# Nanobody Variants Against Endonuclease V

A tyrosine flanked by prolines on a surface loop marks the binding site on Endonuclease V from Roseiflexus sp. Nearby lie hydrophobic side chains and a cluster of acidic residues.

Target sequence: MDQSFDQPWPTSLAEARAIQQHIRTRIITHDAHGPIRTVAGVDTGYSGDSALAAVVVLAFPSLEVLDYAVARRQIDFPYVPGYLSFREAPAVLDALASLRIAPDLLICDGHGLAHPRRCGIASHLGVLTDLPSIGCAKSLLVGTHEPPPDVRGAWTPLHDQGEVVGAALRTRPGVRPVYVSIGHRVALETAIRFVMACVTRYRLPETTRAADALASHGRIPR

Starting nanobody sequence: EVQLVESGGGLVQPGGSLTLSCAASGFTLSSYEMAWYRQAPGKKRELVAGILRRGKALYMDSVKGRFTISRDNAKNSVYLQMNSLRAEDTAVYYCATVKNPNGTPSDPSELLWGQGTLVTVSS

Structure prediction before any mutation:
């Protein structure tokens, strides 16, 4: 695990944007990862002034739970659309640092490149940790797309300002799409395949489901 | 009934000052982080300043040094002191908070908004 997570966080929007611009230059948008034997779901819950990060490590492709961690940090950045990673990343990095089993891939509840400055939480975390990472979001932040066909695994490109930044992915018939984007070190089509490999009979992949249950309800994964 | 009511807008000359107020009713402001947004004609609504429950503030670049956000929990109100006003500050200003203090909304449609107060900076 990369243990150099205790860094100064920004105190202004100008600083925050400069960090996002720097991170953006470091994102690798093609497949540059080793074998993927473990995958971690990443999510954040909130209570009062605190973020509660949850990370759940699953064996891949079997999806058996191997490890989990939680961490709590005081929120020190006001809510600003497009800057959510500054609220959540500190706690997530603490949780990642406390894992006993290092993940080979992160699947984050949130966006990667599908972001106004191409630096959603999945890309932000991916560059800081240098882990392959994928954003798998429940709702759209930027861009437009045609509806994907109502067939398991069908997807359409997500366009923003003339650029493909992600995909609207139909994980199963009859559900709203999820929004997949590159975080770091994983090409888009590969990211879609990893997400689908983590989908069982629900709209959301098992990584997202497990992390959300832990972050929101304290439910220990089994 | 939960409401945010802005006041203090008006017409002002360039270089002038205004203080905007946002009174909260139906909930206790001290439990919420608060923000001011603005929307100029033909533009998207954008953040001007945000303030945490603890009072830590954050500003958009173009207003930093000229605008100050503050909160007064005893009066259940948040303020925006606007100094050195410019024509480009002309907009409707909105007070906002998250609808669920234990959630982080993924977009502005999940915020609770006031009705807005118009600020016109005219030369």
């Amino acid at each position: 695990m990369d243990q150099s997570f205790d860094q100064p966080w920004p105190t202004s929007l100008a600083e925050a944007r400069a960090i996002q611009q720097h991170i953006r230059t470091r994102i690798i948008t093609h497949d540059a990862h080793g074998p993927i034997r473990t995958v971690a779901g990443v999510d954040t819950g909130y209570s009062g002034d605190s973020a509660l990060a949850a990370v759940v490590v699953l064996a891949f492709p079997s999806l058996e739970v191997l490890d989990y961690a939680v961490a709590r940090r005081q929120i020190d950045f006001p809510y600003v659309p497009g800057y959510l990673s500054f609220r959540e990343a500190p706690a997530v990095l603490d949780a990642l640092a406390s894992l006993r089993i290092a993940p080979d891939l992160l699947i984050c509840d949130g966006h990667g490149l599908a972001h106004p400055r191409r630096c959603g939480i999945a890309s932000h975390l991916g560059v800081l940790t240098d882990l392959p990472s994928i954003g798998c979001a429940k709702s759209l932040l930027v861009g437009t797309h045609e509806p994907p066909p109502d067939v398991r695994g069908a997807w359409t490109p997500l366009h923003d300002q003339g650029e493909v930044v992600g995909a609207a992915l139909r994980t199963r018939p009859g559900v709203r799409p999820v929004y997949v984007s590159i975080g770091h070190r994983v090409a888009l089509e590969t990211a879609i395949r990893f997400v689908m490999a983590c989908v069982t009979r629900y709209r959301l992949p098992e990584t997202t489901r497990a992390a959300d249950a832990l972050a929101s309800h304290g439910r220990i994964p089994r | 009934e939960v409401q945010l009511v802005e006041s203090g807008g008006g017409l002002v000359q360039p270089g002038g000052s205004l203080t905007l107020s946002c009174a909260a009713s139906g909930f206790t402001l001290s439990s919420y982080e608060m923000a001011w947004y603005r929307q100029a004609p033909g533009k998207k609504r954008e953040l001007v300043a945000g303030i945490l429950r603890r009072g830590k503030a954050l500003y958009m670049d173009s207003v930093k040094g000229r605008f100050t956000i503050s909160r007064d929990n005893a009066k259940n109100s948040v303020y925006l002191q606007m100094n050195s006003l410019r024509a480009e500050d002309t907009a409707v200003y909105y007070c906002a908070t998250v609808k669920n203090p234990n959630g982080t909304p993924s977009d502005p449609s999940e915020l609770l908004w006031g009705q807005g107060t118009l600020v016109t900076v005219s030369s």

All structures and changes in binding described here are computed predictions, not measurements. Each round edits the reference, the best design so far, which is initially the starting nanobody.

## CDR3, CDR2 and the acidic cluster

Round 1 combines Thr104→Arg and Pro105→Leu in CDR3. Thr104 hydrogen-bonds to target Tyr46 and touches Leu84, while Pro105 rests on the target's loop tyrosine, Tyr79. The predicted effect on binding is neutral, and neither edit is kept. Arg104 forms salt bridges with target Asp43, Glu88 and Asp109, and Leu105 stays on Tyr79. The cost of stripping water from these charges may offset their attraction.

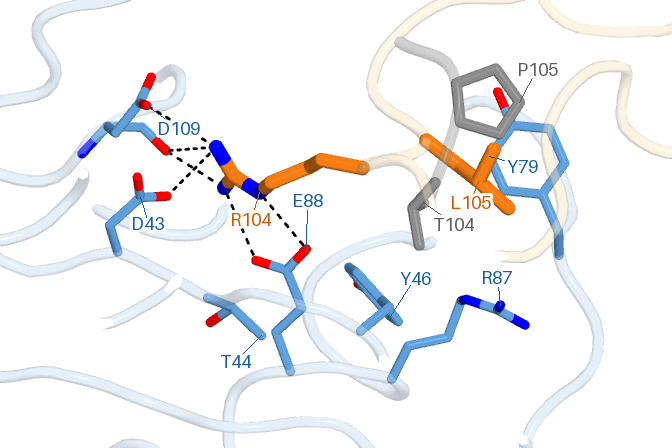
Thr104→Arg and Pro105→Leu near target Asp43, Tyr46, Tyr79 and Asp109, with old side chains gray, new ones orange and target residues blue. Throughout, dashed lines are the polar contacts of just the one model drawn; the description keeps to bonds found in a majority of the models.

Round 2 makes Gly50→Met in CDR2, where the glycine grazes target Pro78. The variant is predicted to perform worse than the reference and is dropped. Met50 packs against Pro78, but binder Arg53 loses its salt bridge to target Asp49 and some CDR3 contacts disappear. The added bulk may disturb how the nanobody sits.

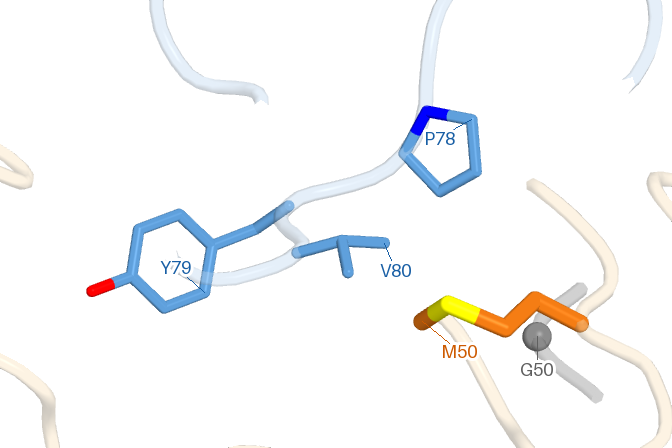
Gly50→Met beside target Pro78, Tyr79 and Val80.

Round 3 pairs Leu52→Thr with Thr104→Arg. Leu52 lies against target Asp76 and Pro78, and Thr104 against Tyr46 and Leu84. The modelled variant looks like a better binder and becomes the reference. Thr52 adds contact with target Phe77, while Arg104 again bridges to the acidic cluster. The smaller threonine may fit the target loop more closely, although neither edit is tested alone.

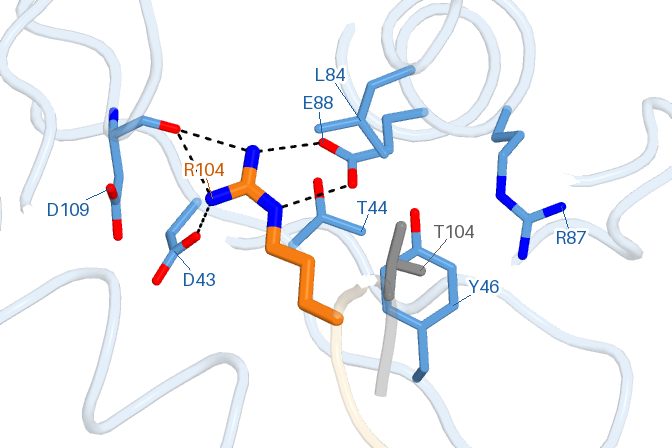
Thr104→Arg among target Asp43, Tyr46, Glu88 and Asp109.

## Around target Tyr79

Round 4 introduces Ser106→Asp, replacing a serine in marginal contact with target Tyr79, Ser139 and Leu141. The edit is expected to leave binding about equally strong and is not retained. Asp106 sits near the like charge of target Asp109, while binder Asp107 gains a hydrogen bond to target Ser139. These effects may roughly cancel.

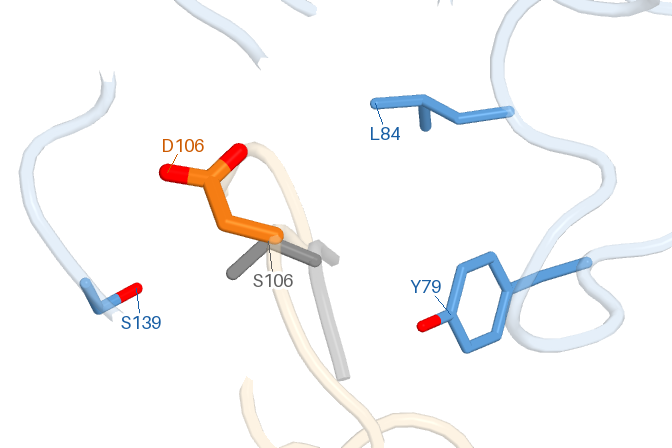
Ser106→Asp with target Tyr79, Leu84 and Ser139.

Round 5 combines Glu33→Tyr in CDR1 with Gly50→Tyr. Glu33 forms a salt bridge with target Arg87 and a hydrogen bond to the Tyr79 backbone, while Gly50 lies at the edge of Pro78. The predicted effect is strongly unfavorable, and the reference stands. No reliable bound arrangement emerges, so new contacts cannot be assigned. Loss of the charge pair and crowding by two aromatic rings are both plausible causes.

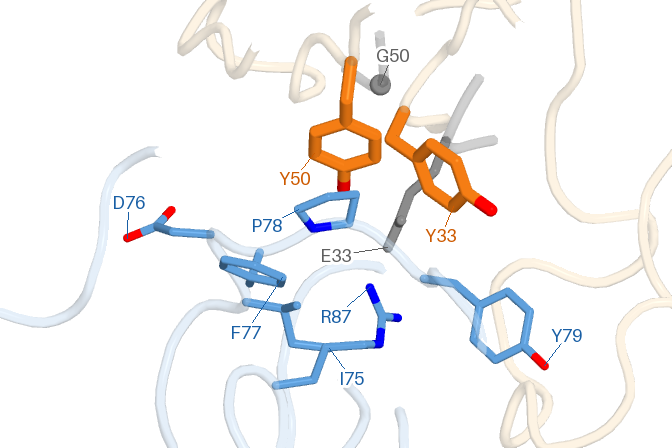
Glu33→Tyr and Gly50→Tyr with target Pro78, Tyr79 and Arg87.

Round 6 joins Pro105→Leu to Ser106→Asp. The proline contacts target Tyr46 and Tyr79, whereas the serine only skims the surface. Against the target, the variant performs worse than the reference in the prediction and is discarded. Leu105 keeps only Tyr79, and Asp106 again approaches target Asp109. Reduced packing and charge repulsion may both contribute.

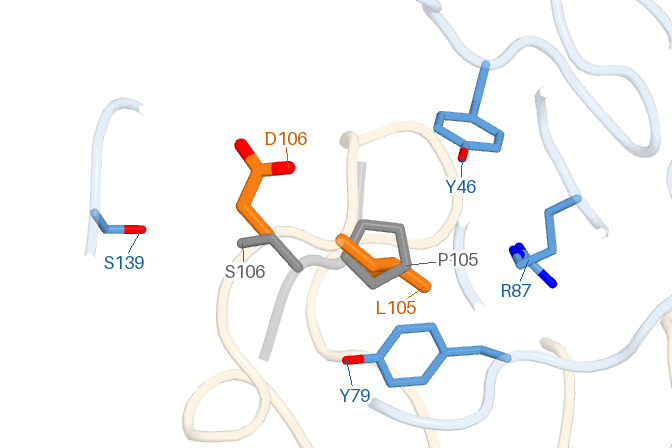
Pro105→Leu and Ser106→Asp near target Tyr46, Tyr79 and Ser139.

Round 7 makes Asp107→Gln and Pro108→Leu. The Asp107 backbone hydrogen-bonds to target Tyr79, and Pro108 touches target Pro81. As modelled, the variant looks like neither a better nor a worse binder, so the reference is unchanged. Gln107 bonds to the backbone of target Leu140, and Leu108 retains Pro81. The backbone of binder Pro105 now bonds to Tyr79, which may compensate for the bond lost at 107.

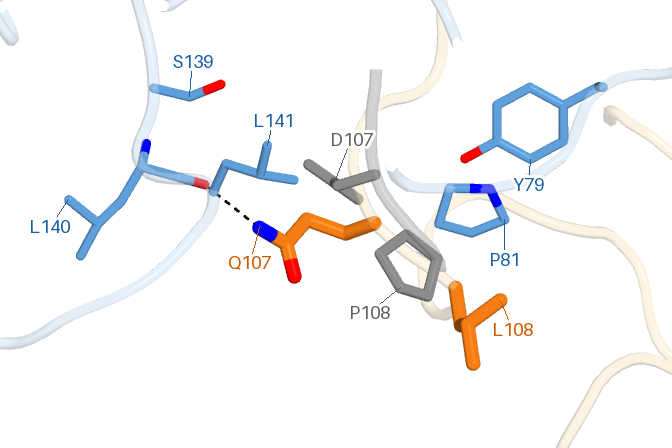
Asp107→Gln and Pro108→Leu beside target Tyr79, Pro81 and Leu140.

Round 8 couples Val98→Ala with Ser106→Asp. Val98 rests against target Tyr79, which Ser106 merely brushes. The pair is expected to leave affinity about the same and is set aside. Ala98 still reaches Tyr79, and Asp106 now contacts target Leu84. The valine's extra methyl groups appear dispensable in this combination.

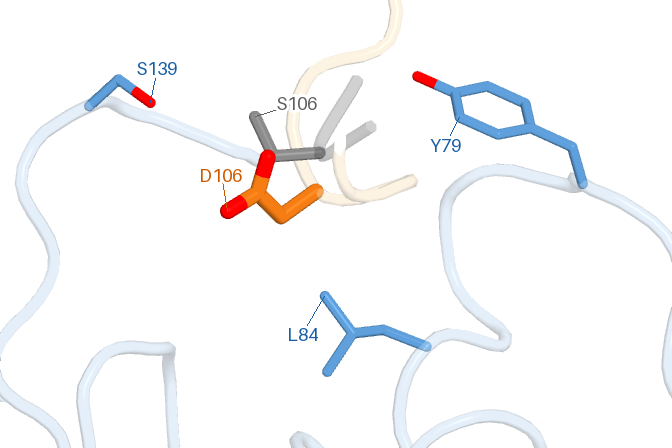
Ser106→Asp near target Tyr79, Leu84 and Ser139.

## The CDR3 tip and the CDR2 flank

Round 9 tests Asn102→Asp with Pro105→Leu. Asn102 hydrogen-bonds to the backbone of target Gly48, and Pro105 spans target Tyr46 and Tyr79. The computed effect on binding is unfavorable, and both edits are dropped. Asp102 makes only faint contact with Tyr46, and Leu105 holds Tyr79 alone. Aspartate lacks asparagine's amide donor, which could explain the lost bond, but either edit may account for the decline.

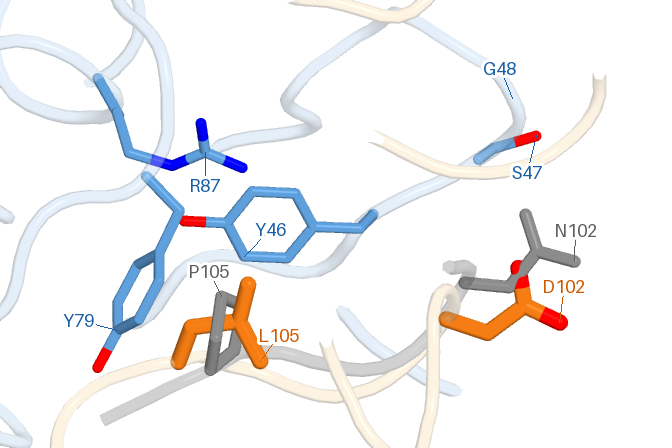
Asn102→Asp and Pro105→Leu with target Tyr46, Gly48 and Tyr79.

Round 10 combines Leu58→Val and Pro105→Arg. Leu58 covers target Thr11, Ser12, Leu13, Phe77 and Pro78, while Pro105 touches both target tyrosines. The variant is predicted to perform worse than the reference and is not kept. Val58 preserves the same partners. Arg105 forms salt bridges with target Asp43 and Glu88, while binder Arg104 loses Glu88 and Tyr46, suggesting that the adjacent arginines compete for one site.

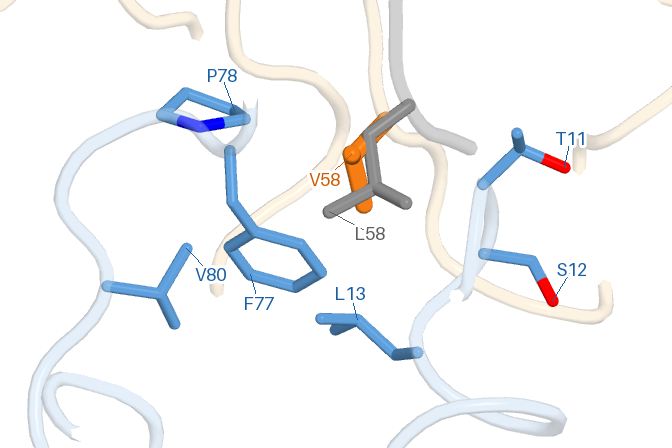
Leu58→Val against target Thr11, Ser12, Leu13, Phe77 and Pro78.

Round 11 isolates Pro105→Leu, removing the ring that lies against target Tyr46 and Tyr79. The modelled variant looks like a far worse binder and is rejected. The nanobody shifts, Leu105 scarcely reaches target Arg87, and binder Glu33 loses its bond to the Tyr79 backbone. Proline's rigidity may help position this version of CDR3, although the milder results in combinations suggest that its importance depends on neighboring residues.

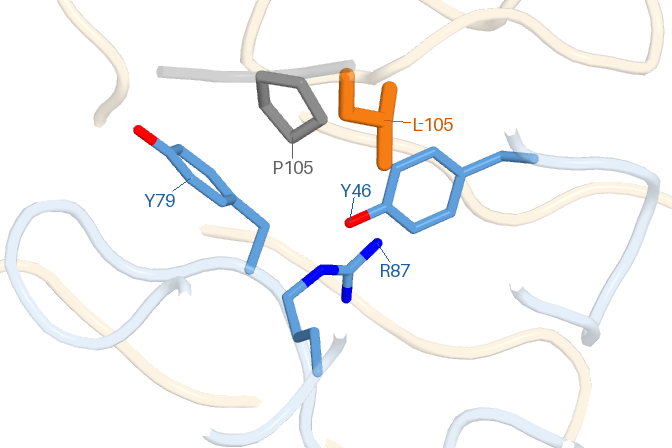
Pro105→Leu with target Tyr46, Tyr79 and Arg87.

Round 12 pairs Pro105→Leu with Asp107→Glu. Pro105 contacts the two target tyrosines, and Asp107 bonds to Tyr79 through its backbone. The edits are predicted to make binding slightly stronger, and both enter the reference. Leu105 contacts target Tyr46, Tyr79 and Leu84. Glu107 hydrogen-bonds to target Tyr79 and the Gly82 backbone, and lies against Leu84 and Leu141. Since leucine alone fares so poorly, glutamate's extra methylene probably provides the reach to secure a loop arrangement that accommodates it.

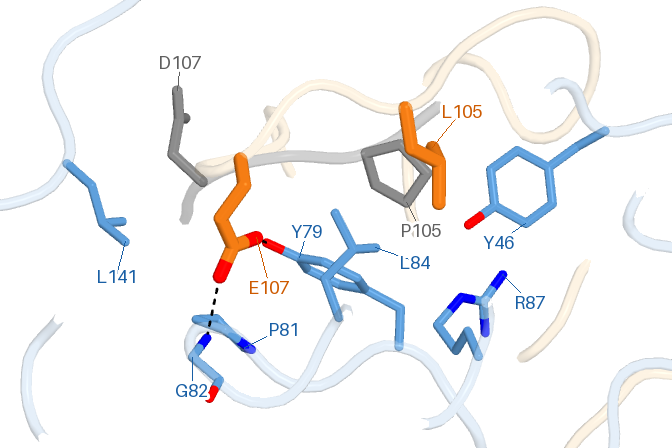
Pro105→Leu and Asp107→Glu among target Tyr46, Tyr79, Gly82, Leu84 and Leu141.

Round 13 makes Tyr32→Leu and Arg104→Thr. Tyr32 has no consistent target contact. Arg104 now bridges to target Asp43, Asp109 and Asp212, but also lies near the positive Lys138. The predicted effect is neutral, and the reference stays. Leu32 likewise lacks a steady partner, and Thr104 hydrogen-bonds to Asp212. Relief from repulsion and a lower desolvation cost may balance the lost salt bridges.

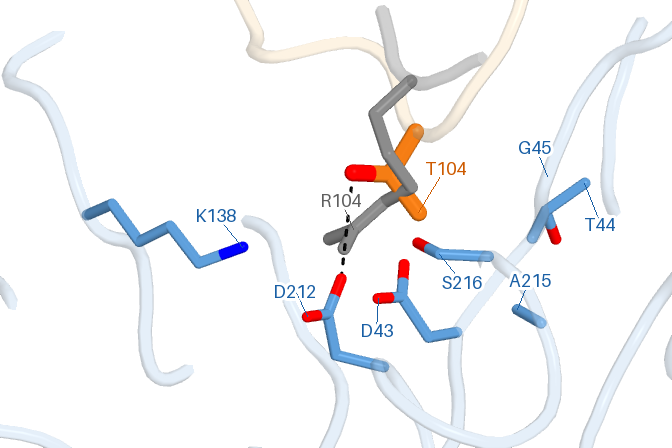
Arg104→Thr near target Asp43, Lys138 and Asp212.

## Along the target loop from Asp76 to Pro81

Round 14 introduces Leu111→Phe at a CDR3 position touching target Tyr79. The variant's computed performance is on par with the reference, and it is not carried forward. Phe111 reaches target Pro81 as well as Tyr79, but binder Glu107 loses its hydrogen bond to Tyr79, possibly an even trade.

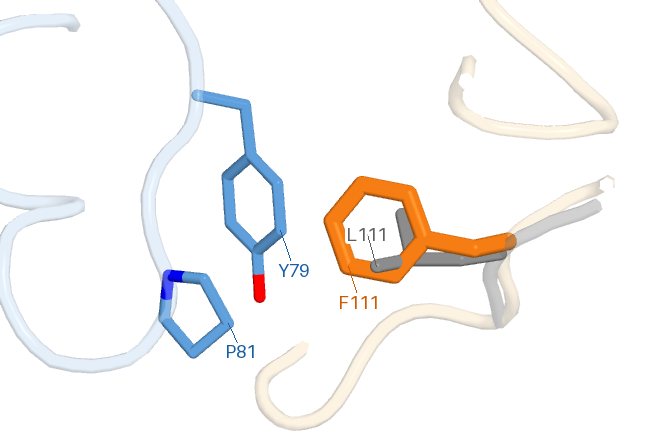
Leu111→Phe beside target Tyr79 and Pro81.

Round 15 makes Ser109→Ile. The serine touches target Tyr79 and hydrogen-bonds to it through the backbone. In the prediction, the variant looks like a slightly better binder, and it becomes the reference. Ile109 keeps the contact without the hydrogen bond, and binder Glu107 also settles against Tyr79. More nonpolar surface around the aromatic ring may explain the small gain.

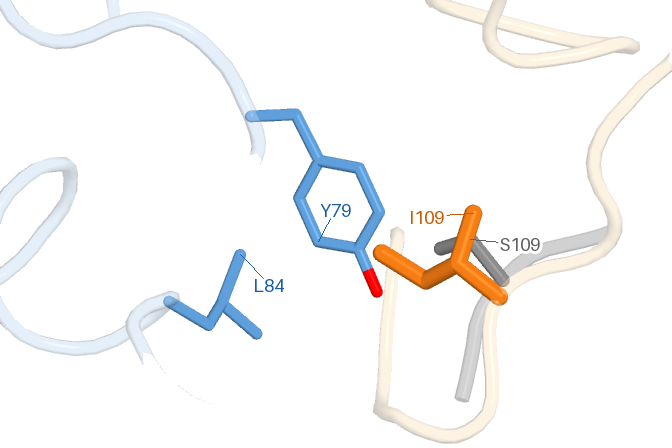
Ser109→Ile with target Tyr79 and Leu84.

Round 16 combines Gly50→Val and Thr52→Leu. Gly50 lightly touches target Pro78, and Thr52 lies along Asp76, Phe77 and Pro78. The pair is expected to make binding far weaker and is discarded. Val50 contacts target Pro78 and Val80, and Leu52 keeps the threonine's partners. However, binder Asn102 and Gly103 lose hydrogen bonds to the backbone of target Gly48 and Tyr46. Extra bulk in CDR2 may displace CDR3, though the two edits cannot be separated.

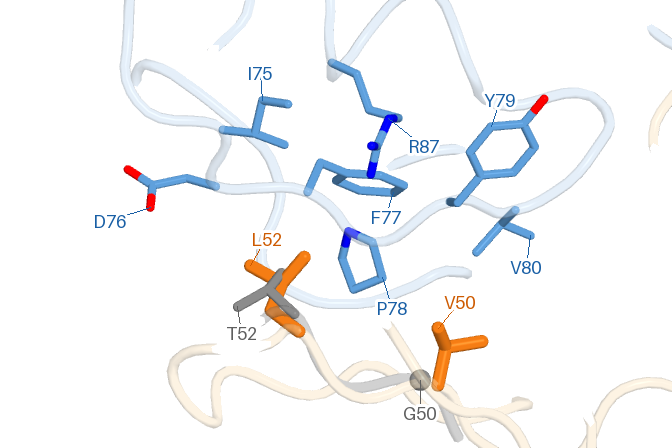
Gly50→Val and Thr52→Leu along target Asp76, Phe77, Pro78 and Val80.

## The whole interface

The best design is the round 15 variant, carrying Leu52→Thr, Thr104→Arg, Pro105→Leu, Asp107→Glu and Ser109→Ile. It is predicted to bind far better than the start, and its interface is modelled with confidence.

Final sequence: EVQLVESGGGLVQPGGSLTLSCAASGFTLSSYEMAWYRQAPGKKRELVAGITRRGKALYMDSVKGRFTISRDNAKNSVYLQMNSLRAEDTAVYYCATVKNPNGRLSEPIELLWGQGTLVTVSS

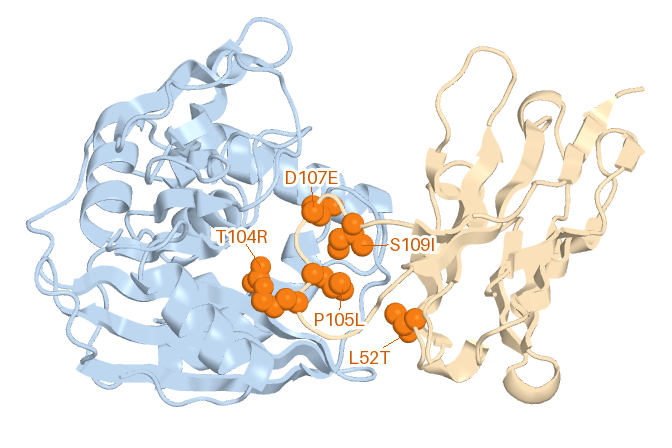
The final complex, with the target pale blue, the binder pale orange and side chains that differ from the start as orange spheres.

The predictions favor a binder that surrounds target Tyr79 with nonpolar side chains at positions 98, 109 and 111 and hydrogen-bonding glutamates at 33 and 107. Binder Glu33 also pairs with target Arg87. Position 105 suits proline, or leucine when Glu107 accompanies it. Arginine at 104 complements the acidic cluster, although a variant with threonine there ranks similarly, so more salt bridges need not mean stronger predicted binding.

In CDR2, the favored designs keep small residues, Gly50 and Thr52, facing target Pro78, with Leu58 on the neighboring hydrophobic patch. Binder Arg54 and Lys56 supply positive charges for target Asp49 and Asp76, while binder Asn102 in CDR3 bonds to the target backbone.

The predictions disfavor bulk at position 50 and Pro105→Leu on its own. With less certainty, because each is tested alongside another edit, they also argue against replacing Glu33, placing aspartate at 102 or adding a second arginine at 105.